# Designing a minibinder against a HIT family protein from Clostridia

## Target and site

The target was a HIT family protein from Clostridia, and the sequence shown may be only one domain of it. The family is named for its histidine triad motif, and many of its members bind nucleotides.

Target sequence: MNCKYCQKRDYLLENEFAYAKFDTNPTTPGHMLIVPKRHVTDYNYLTEQEKEAMHQLVDMSKDALAGIYNPSDYNLSMNVCEANGQAEHLYFNLIPKYVEAENTNTEIA

The binder was an 82-residue minibinder with two strands followed by two helices.

Starting binder sequence: GSLLRIRVPKELREFPPGPGAEVEVTVDAGDKELARLFARFAFIIEALRRNGEKMSPEERRKFREKARRLLERIEEEERAQQ

Modelled complex:
């Protein structure tokens, strides 16, 4: 299988069942991908250990992002297999949110 | 065990920065403070690598200073665990 997410390139954090990396095409500054190491295409196929591993990296990423970007909140979502019917390697999108006003969005973009 | 690997680019570990190679750090996830410090360090270094040329010199200096202080805290934490 020629899946780029199975190859674990350019990651920042890794535990037993998952890794985390910055998205190369971020929605907002600090957009992270949280990716299980196993090629899993549906959330219901994740083991409980895999779910715990992914959420550990979400929590660690949020702590690190707070120190850099000081976001006001986060969106956590999953990619889904869309119209083409091809199963894709599942990952979480951790997307920082920023208040438009003057406060926290003065950090690095 | 519950191990956490944190990928740390080497350039800012040798202040002032020199040519860097990637360094992988393994931390026991139960050592929450050391893991937290290394993760913050790695995230700052990567932010500097991705966006450093677009930062003002003042912003770059602030981020480098944060990284330096984190490295000092990491070294203190490691020494305390001898």
């Amino acid at each position: 299988m020629n899946c780029k997410y199975c190859q674990k390139r350019d990651y920042l954090l890794e535990n037993e069942f998952a890794y985390a990396k910055f998205d190369t095409n971020p929605t907002t500054p600090g957009h992270m991908l949280i990716v299980p190491k196993r090629h899993v295409t549906d959330y219901n196929y994740l083991t409980e250990q895999e779910k715990e591993a992914m959420h550990q990296l979400v929590d660690m990423s949020k702590d690190a992002l707070a120190g850099i970007y000081n976001p006001s909140d986060y969106n956590l979502s999953m990619n889904v297999c869309e119209a083409n019917g091809q199963a894709e390697h599942l990952y979480f999108n951790l997307i920082p949110k920023y208040v438009e006003a003057e406060n926290t969005n003065t950090e690095i973009a | 065990g519950s191990l956490l690997r944190i990928r740390v680019p080497k350039e800012l570990r040798e202040f002032p920065p020199g040519p860097g190679a990637e360094v992988e750090v393994t931390v026991d996830a139960g050592d929450k403070e050391l893991a937290r410090l290394f993760a913050r360090f790695a995230f700052i270094i990567e932010a500097l690598r991705r966006n450093g040329e677009k930062m003002s010199p003042e912003e770059r200096r602030k981020f480098r200073e944060k990284a330096r202080r984190l490295l000092e805290r990491i070294e203190e934490e490691e020494r305390a665990q001898q």

The site on the target combined a greasy patch with an acidic rim. Leu12, Leu13, Phe22, Met32, Leu65 and Ile68 of the target supplied most of the grease, while Asp10, Glu14 and Asp63 supplied negative charge. In the starting model, binder strand 1 ran alongside the target's Leu12 and Glu14, with Arg5 and Arg7 meeting Glu14 and Asp10. Binder helix 1 set Phe43 into the greasy patch and pointed Arg36 and Arg40 at Asp63.

Both the structures and the binding outcomes below were computed; nothing here has been measured in the laboratory. Each mutant was built on the best design so far and compared with it.

## 1. Glu22 to Ser and Ile45 to Leu

The first mutant changed Glu22 on strand 2 and Ile45 on helix 1. Neither binder residue had a lasting contact with the target. Engineered into the starting design, the paired mutations were predicted to tighten binding, and the mutant became the best design so far. Ser22 and Leu45 did not reach the target either, so the contacts leave the gain unexplained.

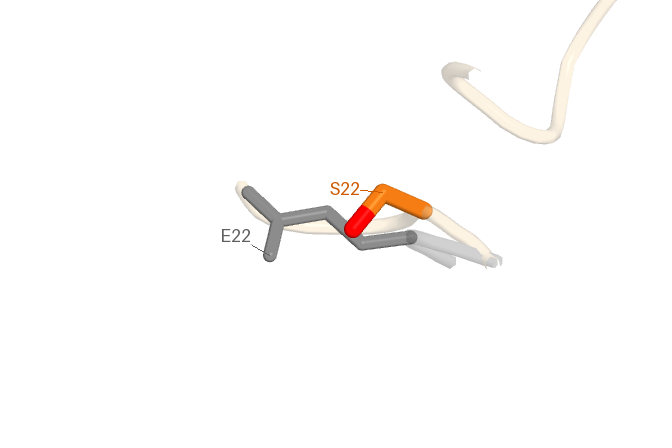
Close-up of Glu22 to Ser, with the old side chain in gray and the new one in orange; no target residue (blue) is close enough to be drawn. Throughout, dashed lines are the polar contacts of just the one model drawn; a bond that most other predictions lack is treated as absent in the text.

## 2. Lys62 to Arg

Lys62 sat on helix 2 of the binder, away from the target. Lys62 to Arg, a swap of one positive charge for another, was predicted to leave binding as it was, and the best design so far did not change. Arg62 made no steady contact of its own, although the binder's Arg5 now rested against the target's Tyr11. Conserving the charge at a position off the interface probably explains the small effect.

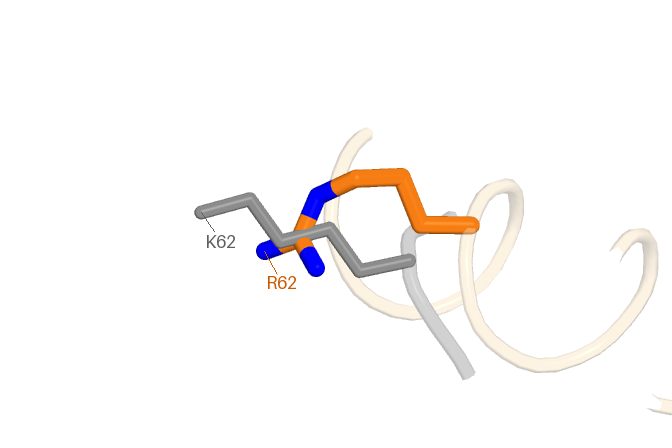
Close-up of Lys62 to Arg; no target residue is close enough to be drawn.

## 3. Glu46 to Arg and Arg49 to Gln

Both mutations fell on helix 1. Glu46 lay against the target's Leu12 and Phe22, while Arg49 had no steady contact. For binding to the target, the pair was predicted to be severely harmful, and it was dropped. Yet Arg46 kept its place against Leu12 and Phe22 and added a salt bridge to the target's Asp10. Gln49 still touched nothing. The contacts do not account for the loss, a reminder that a new salt bridge in a model does not guarantee a better prediction.

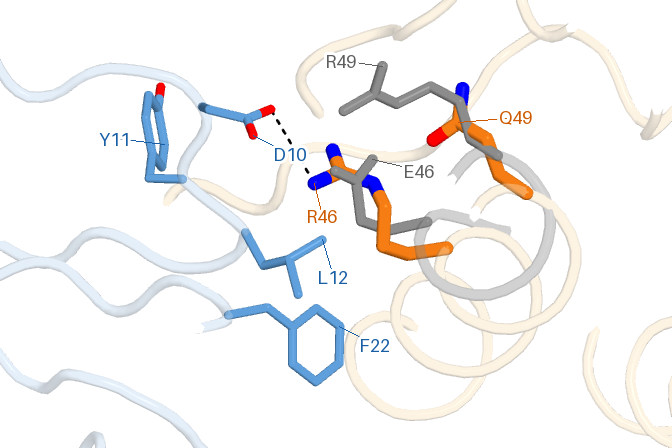
Close-up of Glu46 to Arg and Arg49 to Gln, with target residues Asp10, Tyr11, Leu12 and Phe22.

## 4. Leu4 to Val

Leu4, on strand 1, rested against Met60 on a target helix. What Leu4 to Val produced, where the target was concerned, was tighter predicted binding, and Val4 was carried forward. Val4 held the same contact with Met60, and the binder's Arg40 now also touched the target's Gly67. The smaller side chain may simply have fitted better beside Met60.

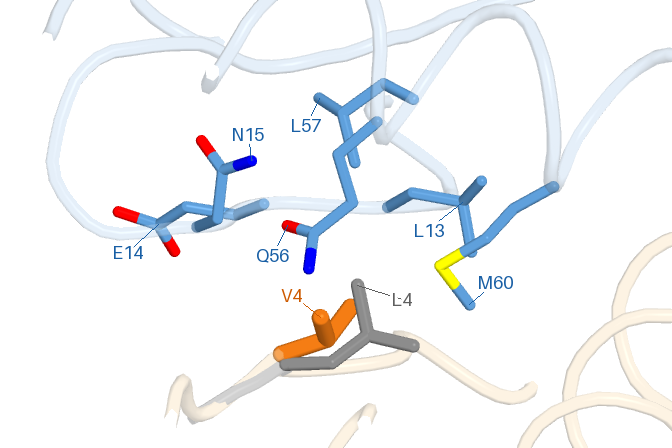
Close-up of Leu4 to Val, with target residues Leu13, Glu14, Asn15, Gln56, Leu57 and Met60.

## 5. Ala35 to Ile, Arg50 to Met and Lys62 to Arg

Ala35 on helix 1 only grazed Met60 of the target. Arg50, farther along that helix, lay against Phe22 and used its side chain to hydrogen-bond the backbone of Asp23. Lys62 had no contact. So, the triple mutant versus the best design so far: the mutant was predicted to bind tighter, and it took over as the best.

Ile35 now sat firmly against Met60, and Met50 against Phe22 and Thr24. Arg5 and Glu24 of the binder both gained contact with Tyr11. Larger or less polar side chains beside Met60 and Phe22 plausibly helped. Lys62 to Arg had been neutral alone, but the other two mutations were not separated.

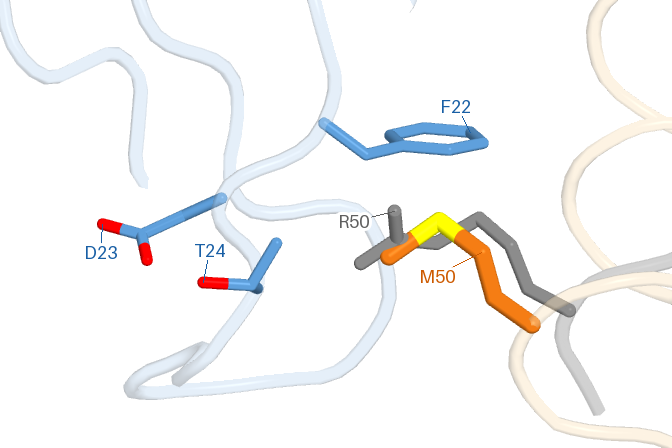
Close-up of Arg50 to Met, with target residues Phe22, Asp23 and Thr24.

## 6. Gly1 to Ser and Asn51 to Asp

Gly1 was in the loop at the start of the chain and Asn51 was on helix 1, both without steady target contacts. With these two mutations in place, the binder was expected to bind the target as before, so the best design so far stood. Ser1 and Asp51 made no lasting contacts, and Glu24 of the binder no longer rested against Tyr11. The small effect fits two positions that lay off the interface.

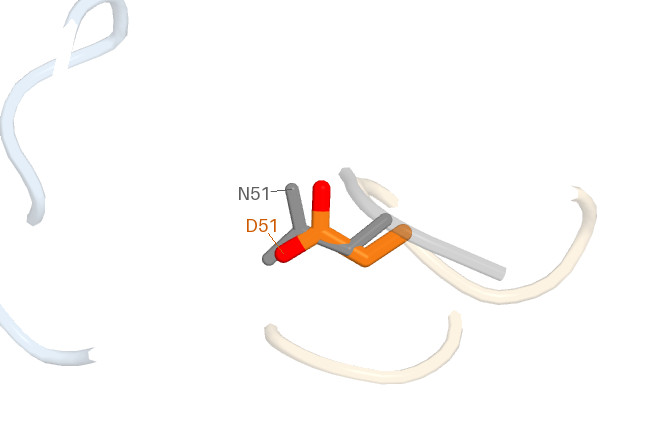
Close-up of Asn51 to Asp; no target residue is close enough to be drawn.

## 7. Gly1 to Ser and Arg61 to Gln

Gly1 to Ser came back, this time with a mutation at Arg61 on helix 2, another residue that did not engage the target. Engineered into the best design so far, the pair was predicted to preserve binding, and neither change was kept. Ser1 and Gln61 stayed clear of steady contacts. Losing the positive charge at 61 apparently mattered little, as expected for a side chain not in contact with the target.

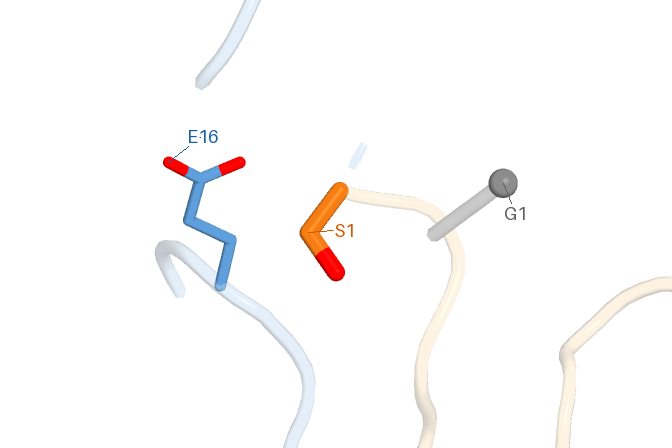
Close-up of Gly1 to Ser, with the old binder laid onto the new pose and target residue Glu16 drawn.

## 8. Glu59 to Thr

Glu59, on helix 2, had no steady target contact. Glu59 to Thr in the binder was predicted to leave binding much as it was, so the mutant was not adopted. Thr59 did pick up a hydrogen bond and close contact with the target's Glu107, and the binder's Ser56 also hydrogen-bonded to Glu107. These extra polar contacts evidently added little to the prediction.

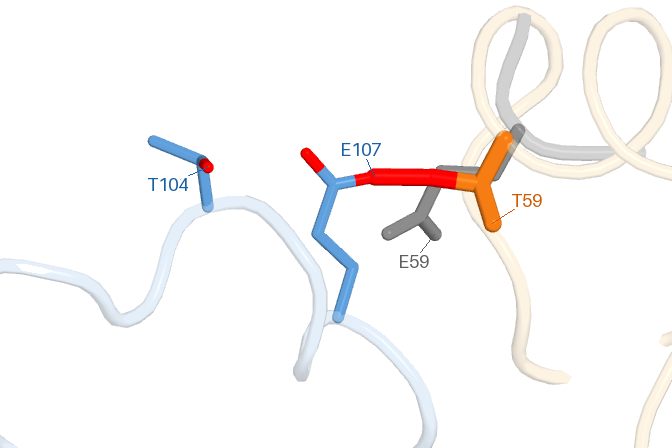
Close-up of Glu59 to Thr, with target residues Thr104 and Glu107.

## 9. Glu24 to Gln, Phe43 to Trp and Ala47 to Pro

Phe43 touched more of the target than any other binder side chain, meeting Leu12, Leu13, Phe22, Met32, Ser61, Ala64, Leu65 and Ile68. Glu24 on strand 2 hydrogen-bonded to Tyr11, and Ala47 on helix 1 skimmed Phe22 and Tyr69. For binding to the target, the triple mutation was predicted to be very harmful, and it was rejected.

The model gave no dependable placement for the mutant, so its new contacts cannot be described. Tryptophan is bulkier than phenylalanine, and proline is poorly suited to the middle of a helix; either could have contributed, but the three mutations were not separated.

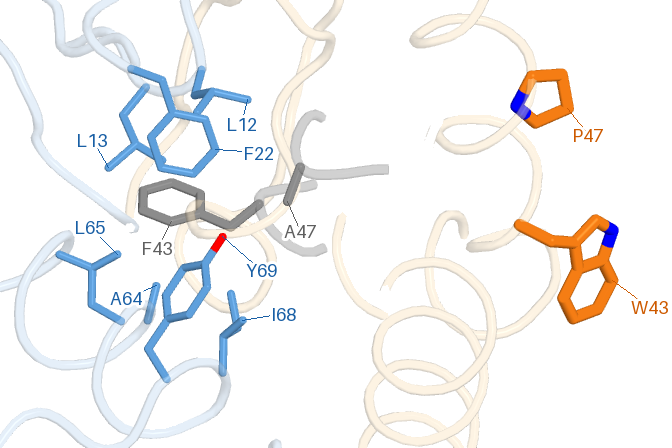
Close-up of Phe43 to Trp and Ala47 to Pro, with the mutant laid onto the earlier design's pose and target residues Leu12, Leu13, Phe22, Ala64, Leu65, Ile68 and Tyr69.

## 10. Arg7 to Tyr and Arg49 to Trp

Arg7, on strand 1, lay against the target's Asp10 and Tyr11, and its side chain hydrogen-bonded to the backbone of Tyr11. Its own backbone paired with that of Leu12. Arg49 on helix 1 just reached Asp10. What the two mutations produced, where the target was concerned, was weaker predicted binding, and the best design so far remained in place.

Tyr7 kept the backbone pairing with Leu12 and gained a hydrogen bond to Glu14, but lost Asp10. Trp49 had no steady contact, and Glu24 lost its hydrogen bond to Tyr11. Removing two positive charges near Asp10 is a likely reason.

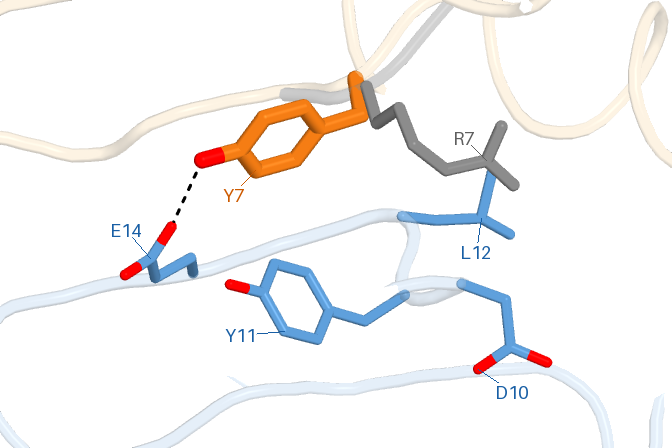
Close-up of Arg7 to Tyr, with target residues Asp10, Tyr11, Leu12 and Glu14.

## 11. Ala42 to Val, Met50 to Lys and Lys66 to Gln

Met50 rested on the target's Phe22 and Thr24, Ala42 on the same helix came only lightly near Leu12, and Lys66 on helix 2 had no steady contact. So, the triple mutant versus the best design so far: the mutant was predicted to bind far more weakly, and it was discarded. No trustworthy arrangement emerged from which to read new contacts. Placing a charged lysine where methionine had met Phe22 may have hurt, though the other two mutations could share the blame.

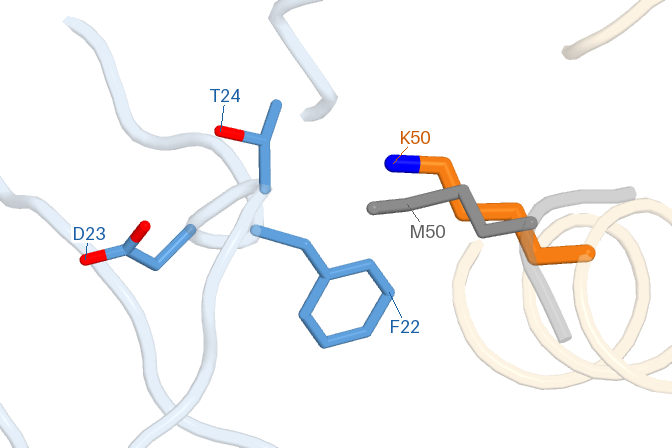
Close-up of Met50 to Lys, with target residues Phe22, Asp23 and Thr24.

## 12. Gly1 to Ser, Glu59 to Thr and Lys66 to Met

None of these three binder residues had a steady contact with the target beforehand. With all three mutations, the binder was predicted to bind the target more readily, and the mutant became the best design so far. Met66 now lay against Ile68 of the target, while Ser1 and Thr59 made no lasting contacts.

Glu59 to Thr had been neutral alone, and Gly1 to Ser had been neutral in two pairs. The greasy Met66 beside Ile68 is therefore the likeliest source of the gain, although it was never tested by itself.

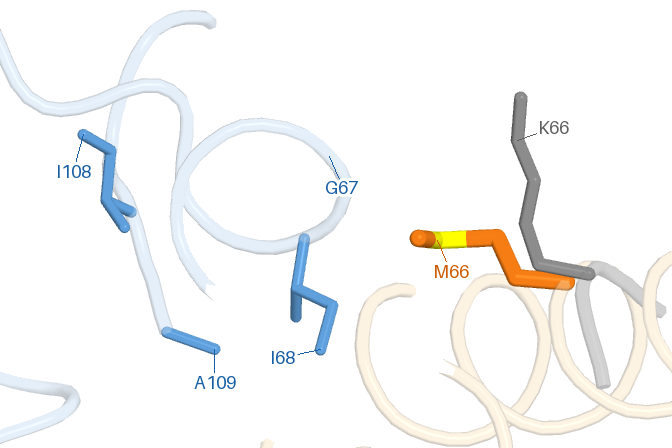
Close-up of Lys66 to Met, with target residues Gly67, Ile68, Ile108 and Ala109.

## 13. Arg36 to Tyr and Arg62 to Phe

Arg36 on helix 1 lay against the target's Asp63, and Arg62 on helix 2 brushed Ile68. Engineered into the best design so far, this pair was predicted to loosen binding greatly, and it was not kept. The mutant's placement was too uncertain to assign contacts. Tyrosine carries no positive charge to offer Asp63, which may be part of the reason, but Arg62 to Phe was not tested separately.

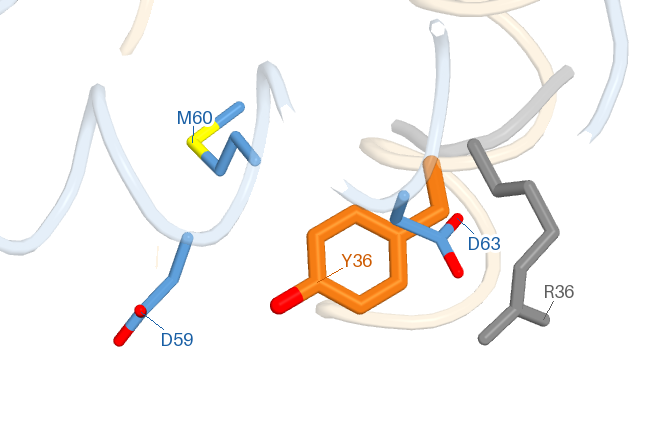
Close-up of Arg36 to Tyr, with target residues Asp59, Met60 and Asp63.

## 14. Val4 to Ala, Arg49 to Pro and Phe63 to Met

Val4 rested on Met60, Arg49 came near Asp10, and Phe63 on helix 2 touched Ile68, Tyr69 and Ala109 of the target. The three mutations together were predicted to weaken binding severely, and the best design so far was retained. Again the model offered no reliable pose. Alanine is smaller than valine, methionine lacks phenylalanine's ring, and proline tends to disturb a helix; the loss cannot be divided among them.

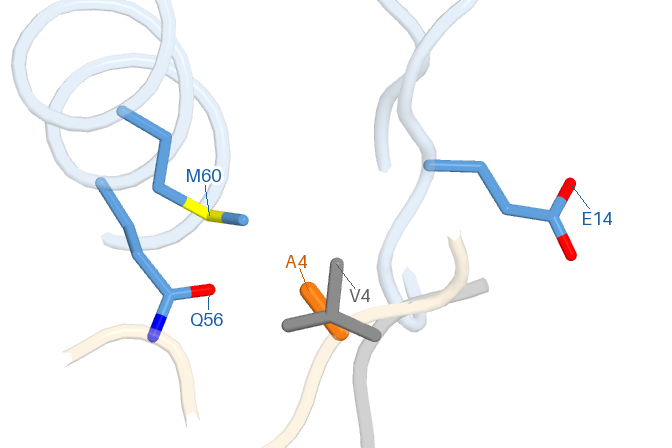
Close-up of Val4 to Ala, with target residues Glu14, Gln56 and Met60.

## 15. Leu3 to His and Glu72 to Arg

Leu3, on strand 1, made slight contact with the target's Glu14 and Asn15. Glu72 on helix 2 made none. For binding to the target, the pair was predicted to be inconsequential, and it was not carried forward. His3 kept the same slight contacts and Arg72 remained free. The binder's Ser1 now touched Asn15 and hydrogen-bonded to the backbone of Glu16. Both positions seemed too peripheral for their chemistry to matter much.

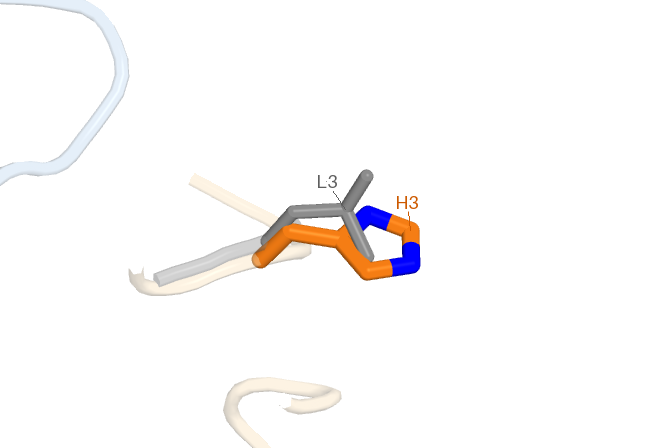
Close-up of Leu3 to His; no target residue is close enough to be drawn.

## 16. Glu24 to Asp and Ala42 to Ser

Glu24 hydrogen-bonded to the target's Tyr11, and Ala42 lay at the fringe of Leu12. What this pair produced, where the target was concerned, was weaker predicted binding, so it was set aside. Asp24 kept the hydrogen bond and Ser42 kept its slight contact. Elsewhere, Met50 lost its touch with Thr24, and Glu46 was no longer close to Asp10. Serine's added polarity near Leu12 may have been unfavorable, but the contacts show no clear cause.

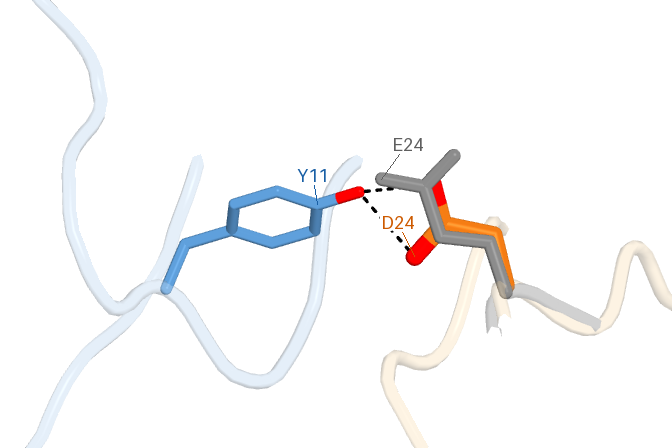
Close-up of Glu24 to Asp, with target residue Tyr11.

## 17. Pro16 to Asn, Glu24 to Asp and Phe43 to Leu

Pro16 sat in a loop away from the target, Glu24 again held Tyr11, and Phe43 filled the same greasy patch as before. So, the triple mutant versus the best design so far: the mutant was predicted to bind much more weakly, and it went no further. Asp24 preserved the hydrogen bond and Asn16 touched nothing. Leu43 still met Leu12, Phe22, Met32, Leu65 and Ile68, but lost Leu13, Ser61 and Ala64. Leucine's smaller, non-aromatic side chain probably contributed, alongside whatever the other two mutations did.

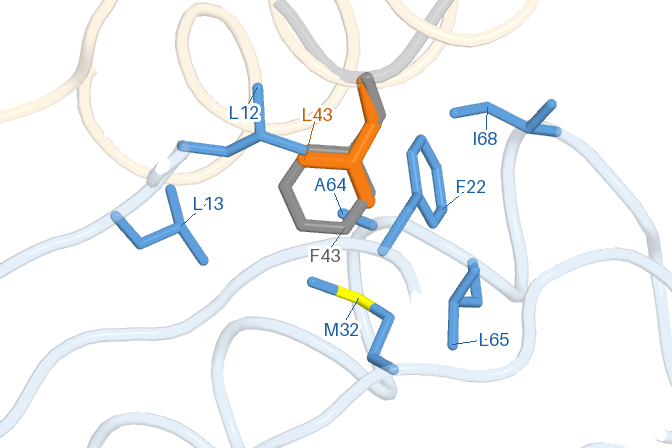
Close-up of Phe43 to Leu, with target residues Leu12, Leu13, Phe22, Met32, Ala64, Leu65 and Ile68.

## 18. Ile35 to Leu, Arg40 to Ser and Glu46 to Asp

All three mutations were on helix 1. Ile35 rested on Met60. Arg40 formed a salt bridge with Asp63, hydrogen-bonded to that residue's backbone, and touched Ala64 and Gly67. Glu46 lay against Leu12 and Phe22, close to Asp10. With these mutations, the binder was predicted to bind the target far less readily, and they were not retained.

Leu35 kept Met60, and Asp46 kept Leu12 and Phe22. Ser40 merely skimmed Ala64 and Ile68, and Met50 lost Thr24. The missing salt bridge to Asp63 is the clearest likely cause, though not an isolated one.

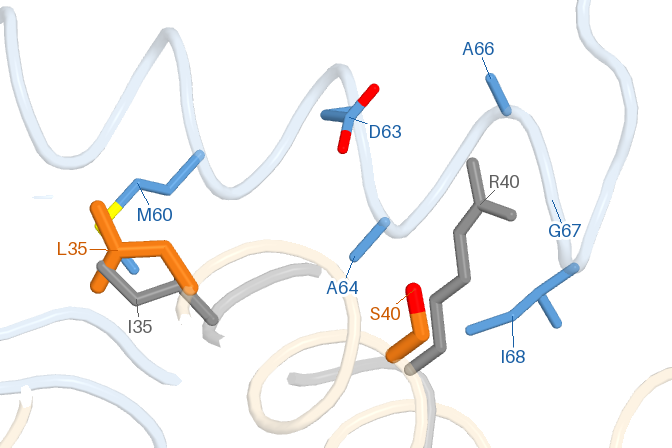
Close-up of Arg40 to Ser and Ile35 to Leu, with target residues Met60, Asp63, Ala64, Ala66, Gly67 and Ile68.

## The best design overall

The best design overall was the mutant from section 12, which was predicted to bind far better than the starting design. Relative to the start it carried Ser1, Val4, Ser22, Ile35, Leu45, Met50, Thr59, Arg62 and Met66.

Final binder sequence: SSLVRIRVPKELREFPPGPGASVEVTVDAGDKELIRLFARFAFILEALRMNGEKMSPETRRRFREMARRLLERIEEEERAQQ

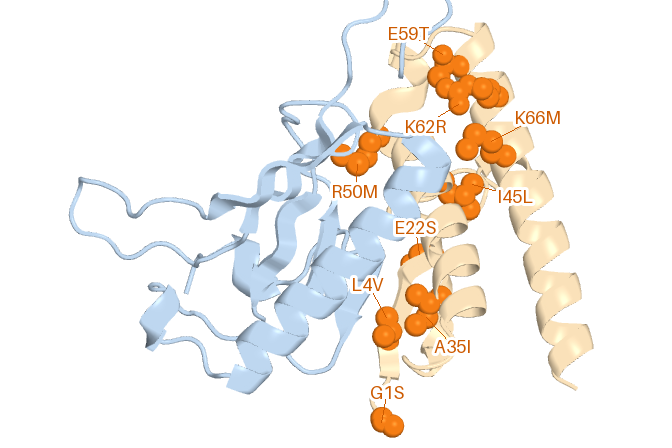
The whole final complex, with the target in pale blue, the binder in pale orange, and the side chains that differ from the start shown as orange spheres.

## What this target wants from a binder

The predictions favored a greasy core held in place by positive charge. Phe43 was its center, set among Leu12, Leu13, Phe22, Leu65 and Ile68 of the target. The mutants carrying Trp or Leu there both fell far behind, though always with other mutations present, so keeping phenylalanine is the safer choice.

Around that core, medium-sized greasy side chains were favored: valine at 4 and isoleucine at 35 against Met60, methionine at 50 against Phe22, and methionine at 66 against Ile68. Only the valine was tested alone. Phe63, near Ile68, Tyr69 and Ala109, also looks worth keeping.

The acidic rim called for arginine. Arg36 and Arg40 faced Asp63, Arg7 faced Asp10, and every mutant that replaced one of them was predicted to be worse. Arg5, paired with Glu14, was never varied. Positive charge was not a universal remedy, however: Glu46 to Arg gained a salt bridge to Asp10 in a mutant that still fared badly. Glu46 is best left alone, as is Glu24, which bonded to Tyr11 and whose replacements appeared only in losing combinations.

The predictions also advise against proline within helix 1, a charged side chain at 50, and the loss of arginines facing Asp63. Positions 1, 59 and 62 tolerated the changes tried in isolation or in neutral pairs, which makes them better places to adjust other properties than to seek affinity.